The binder covered a surface of bacterial dihydrofolate reductase where helices and loops brought a group of hydrophobic side chains together with several arginines and lysines. The starting design was a 63-residue helical minibinder. All structures and binding outcomes described here were computed rather than measured.

Target sequence: MTSPPNSPALTLIVALSENRVIGREGDMPWRQSGDLKRFKALTMGHPILMGRKTFESIGRPLPGRRMIVVTRQSTLAGAPEVCHSLPEAIAAAQSVTTEHADQAPFVIGGGEIYRLALPLADRIYLTRIHATIDGDTHFPDLPEGQWRQVSRERHPADSRNQYDYSFEEWTRIAPAADQ

Starting binder sequence: MPEFSGNNFYFLVHQLSDDEETPASRRLFENPDEAFIYFQLFRERGKSPEEALARVEAFLARR

The first variant carried P32E in the binder's third helix, where proline had rested against target R31. The replacement likely left complex formation unaffected, and it was not kept. The glutamate formed salt bridges with target R31 and R160, but these may only have repaid the cost of stripping water from the charges and losing the proline's packing.

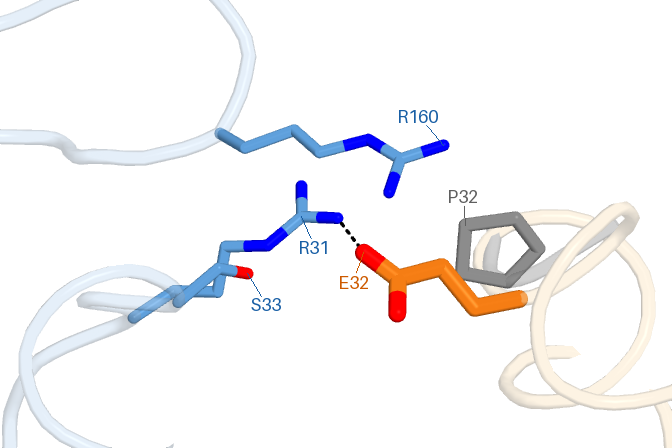
P32E near target R31, S33 and R160, with the old binder laid onto the new pose; the old side chain is gray, the new one orange and target residues blue. In every panel, a dashed line is a polar contact in that particular model; the text goes by what most predictions agree on, which may be fewer bonds.

P2K+F4Y altered the binder's N-terminal loop, where neither original residue had a steady contact with the target. The pair was predicted to bind more tightly and entered the working design. K2 remained free, Y4 grazed target S57, I58 and G59, and binder S5 settled against target D27, which lost a hydrogen bond to binder N8. The loop may have sat better, though neither replacement could be credited alone.

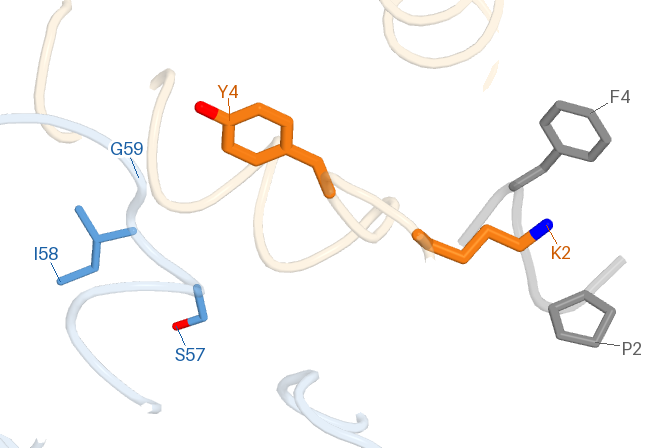
P2K+F4Y with target S57, I58 and G59, the old binder superimposed on the new pose.

N8E replaced a first-helix asparagine that hydrogen-bonded to target G26 and D27 and packed against the latter. It strengthened the modelled interaction and was retained. The glutamate packed against target S57 and hydrogen-bonded to it, while binder K2 came to rest on target E56, S57 and G59. These contacts apparently outweighed the like charge of nearby target D27.

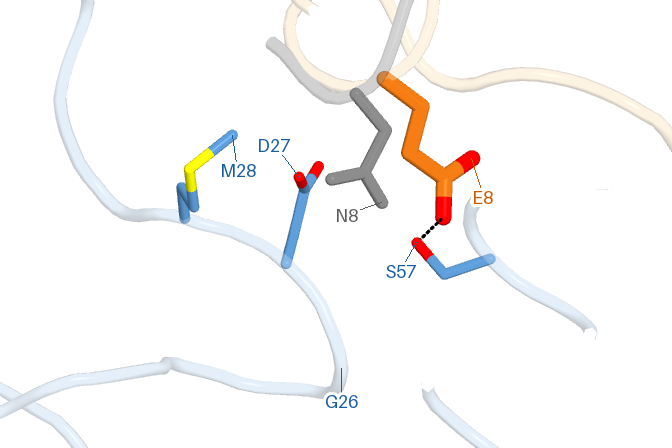
N8E among target G26, D27, M28 and S57.

In the second helix, F29E removed a ring that lay against target R160. The change likely favored complex formation, and it was carried forward. E29 preserved the packing and formed salt bridges with target K37 and R160, while binder R26 moved against R160 and binder E30 gained a hydrogen bond to target S159. Charge pairing may have helped, as may the room left by the departing ring.

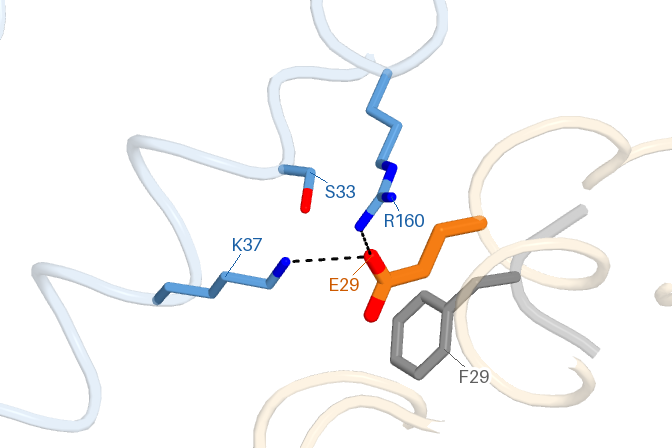
F29E beside target S33, K37 and R160.

E30D shortened the neighboring glutamate, which packed against target S159 and R160, hydrogen-bonding to the first and forming a salt bridge with the second. Predicted binding was looser than for the working design, so E30 stayed. Aspartate held only the salt bridge, suggesting that the extra methylene was needed to reach the serine and lie along the arginine.

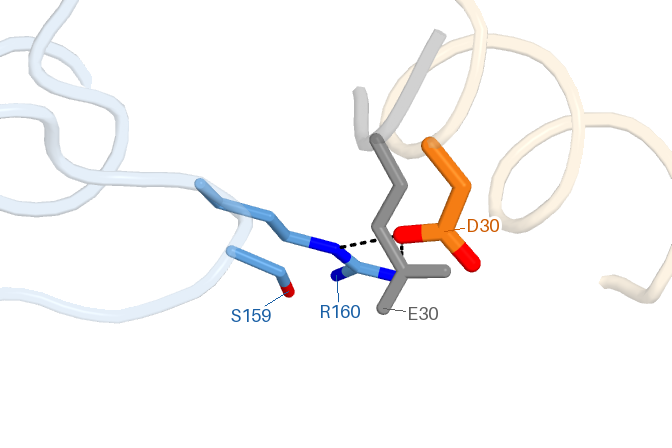
E30D with target S159 and R160.

R26E reversed the charge of a second-helix arginine that packed against target R160, positive beside positive. It greatly weakened the predicted interaction and was discarded. The variant could not be placed on the target with confidence, so no contacts explained the loss. Arginines can stack their flat guanidinium groups despite sharing a charge, and such packing may have mattered here.

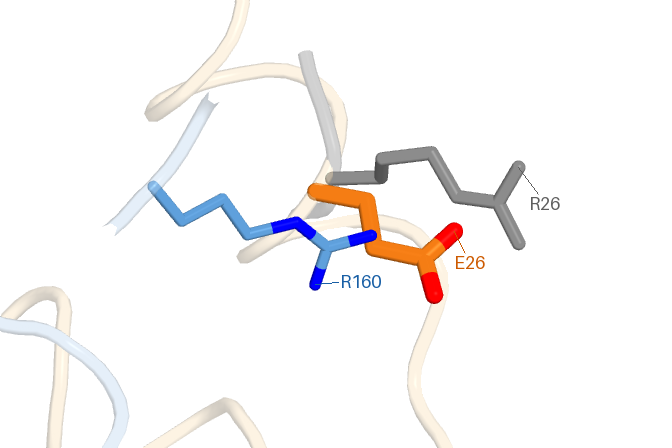
R26E near target R160, with the variant laid onto the earlier design's pose.

E50D+F59K changed the fourth helix, where E50 packed against target R60 and formed a salt bridge with it, while F59 had no lasting target contact. Together they likely favored complex formation, and both joined the working design. D50 kept the salt bridge without the packing, and K59 found no steady partner. The contacts did not explain the gain or show which replacement produced it.

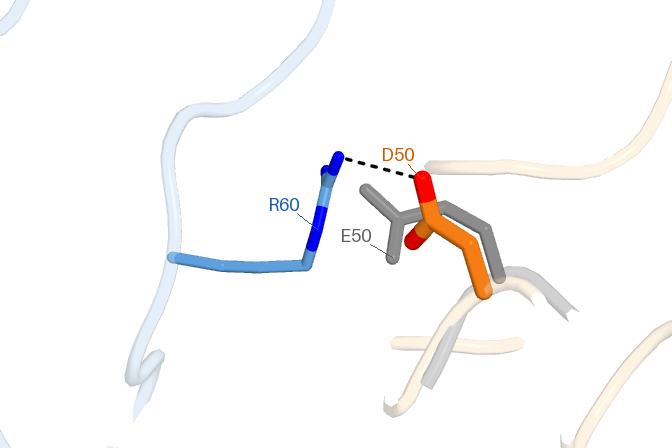
E50D beside target R60.

R26E was then made in this updated design, where the arginine still leaned on target R160. The computed binding was far looser, and R26 was kept. This time the model showed a glutamate with no stable target contact. Binder K2 also lost contacts with target E56 and G59, and binder D19 lost its salt bridge to target K40, so the disturbance appeared to spread across the interface.

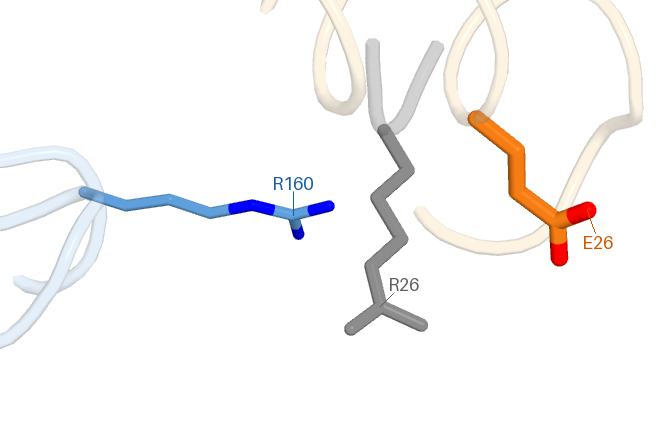
R26E and target R160.

E21Q neutralized a binder loop residue that formed a salt bridge with target R160. The modelled interaction weakened sharply, and the variant was set aside. Glutamine made no steady contact, binder R26 came away from R160, and binder E30 lost its hydrogen bond to target S159. Since the two side chains are nearly equal in size, the charge probably held this region together.

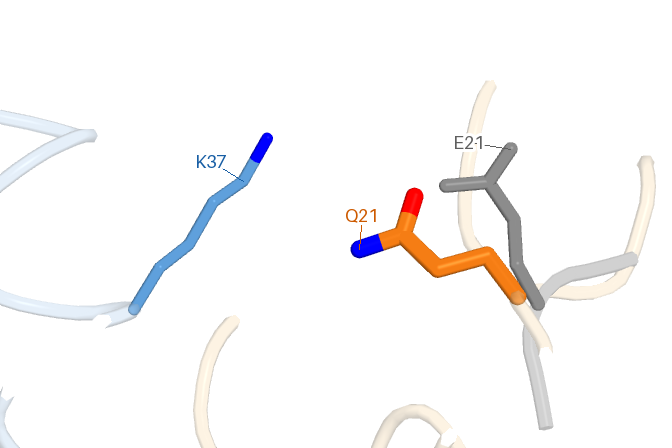
E21Q with target K37, the old binder overlaid on the new pose.

S17M+D50E combined a change at a loop serine, whose backbone hydrogen-bonded to target K40, with a return to glutamate at the salt bridge to target R60. The pair was predicted to disfavor complex formation strongly and was dropped. Both of those contacts survived, but binder E30 lost its hydrogen bond to target S159 and its packing against target R160. Nothing at the replaced positions accounted for so large a loss.

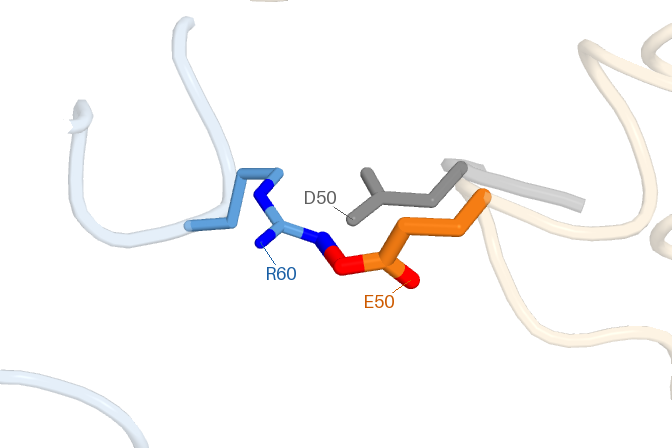
D50E next to target R60.

E29L put leucine in place of the glutamate that bridged target K37 and R160. In predicted binding it was about level with the working design, which kept E29. Leucine still packed against R160, and binder E21 took up a salt bridge with K37. The charge at position 29 thus seemed dispensable, perhaps because another acid could cover for it, or because the earlier gain had come from removing phenylalanine.

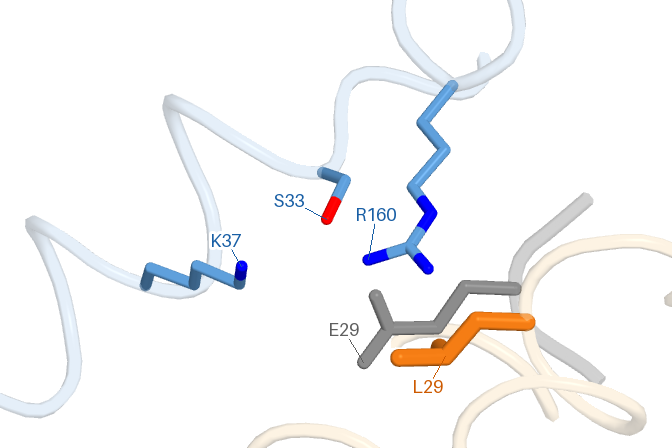
E29L among target S33, K37 and R160.

E30D+D50E shortened the binder acid touching target S159 and R160 and lengthened the one paired with target R60. The combination weakened the computed interaction and was not adopted. E50 regained packing against R60, while D30 again kept only its salt bridge. The resemblance to E30D alone suggested that lost reach at position 30 was the main cause.

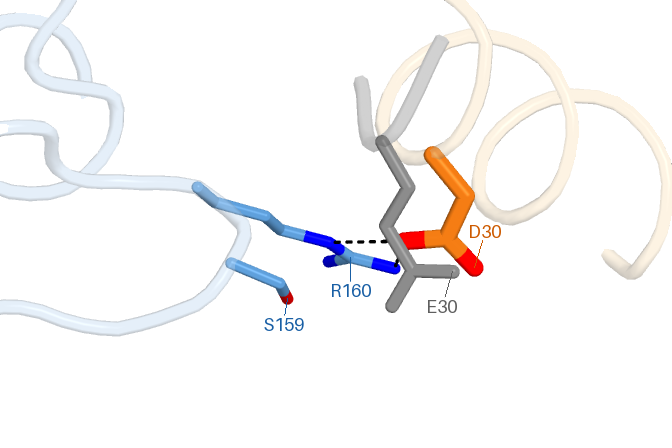
E30D alongside target S159 and R160.

F11H replaced a first-helix phenylalanine nestled among target L36, F39, I58 and L62. It likely disfavored complex formation by a wide margin, and F11 remained. Histidine packed against target M28 and L36 but no longer met F39, I58 or L62. A smaller, more polar ring presumably filled this hydrophobic pocket poorly and cost more to bury.

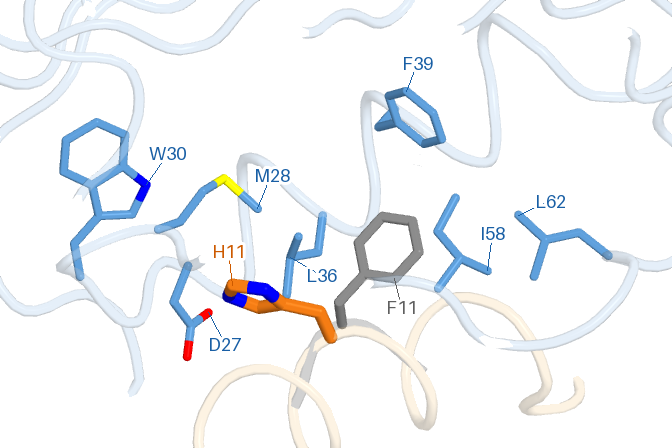
F11H surrounded by target residues including M28, L36, F39, I58 and L62.

R26E+R55E turned two binder arginines into acids, one lying against target R160 and the other, in the fourth helix, lacking a steady target partner. Binding was expected to be much looser, and neither was kept. No reliable placement emerged. R26E alone had been enough for a large loss, so the effect of R55E remained unknown.

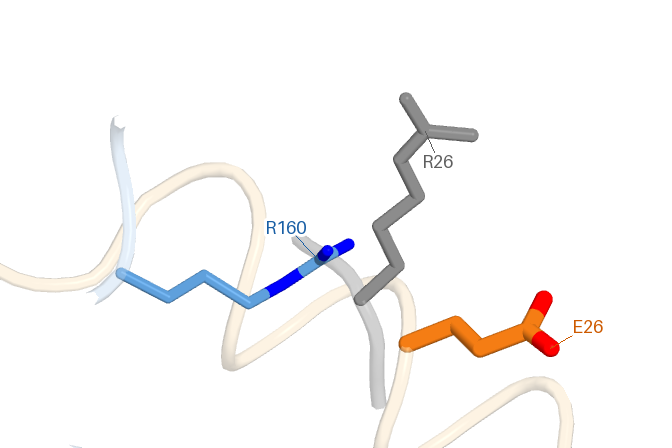
R26E shown with target R160.

N7R+R26Y replaced a first-helix asparagine, hydrogen-bonded to target R31 and the backbone of target M28, along with the arginine against target R160. The predicted interaction was greatly weakened, and the working design stood. R7 kept the M28 bond but lost that to R31 and approached the like charge of target R24. Y26 packed against R160, yet binder E21 lost its salt bridge there. Either replacement could have been responsible.

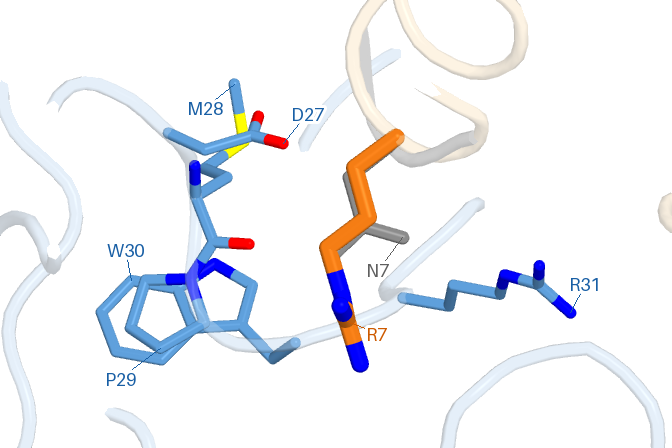
N7R beside target D27, M28, P29, W30 and R31.

P32I exchanged the third-helix proline resting on target R31 for isoleucine. It was computed to disfavor complex formation heavily and was rejected. With no dependable pose, there were no contacts to interpret. Because glutamate had been tolerated, proline itself seemed inessential, and the branched, nonpolar isoleucine may have fitted this spot badly.

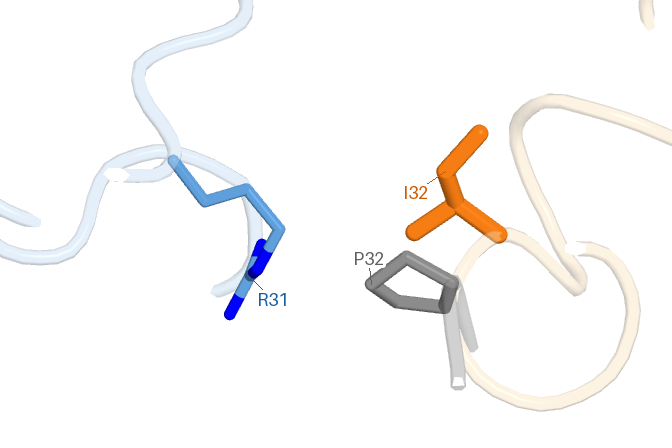
P32I near target R31.

The best design overall carried P2K+F4Y+N8E+F29E+E50D+F59K. It was predicted to bind far better than the starting design, and its interface was modelled with confidence.

Final binder sequence: MKEYSGNEFYFLVHQLSDDEETPASRRLEENPDEAFIYFQLFRERGKSPDEALARVEAKLARR

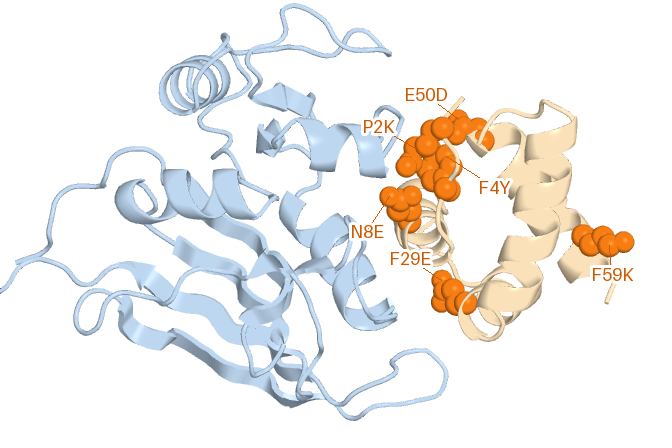
The final complex, with the target in pale blue, the binder in pale orange and the side chains that differ from the start as orange spheres.

The predictions favored a binder with a hydrophobic anchor surrounded by well-placed polar groups. The anchor was phenylalanine at binder position 11, set against target L36, F39, I58 and L62. Binder Y10, L12, H14, Q15 and L16 added contacts along the same helix, though they were never varied. At one edge, glutamate was favored at position 8, where it reached target S57, and the jointly introduced K2 and Y4 ended up hydrogen-bonded to the target backbone at E56 and I58.

Around target R160, the models preferred a negative charge at binder position 21, the full length of glutamate at 30 and arginine at 26, while position 29 accepted glutamate or leucine. Binder D19, D33 and D50 paired with target K40, R31 and R60, respectively. The changes to avoid, by these predictions, were histidine in the hydrophobic pocket, a neutral amide at 21, a shortened acid at 30, isoleucine at 32 and glutamate at 26. Although this surface was rich in positive charge, adding an acid did not reliably improve predicted binding; its reach and the contact it displaced appeared to matter as well.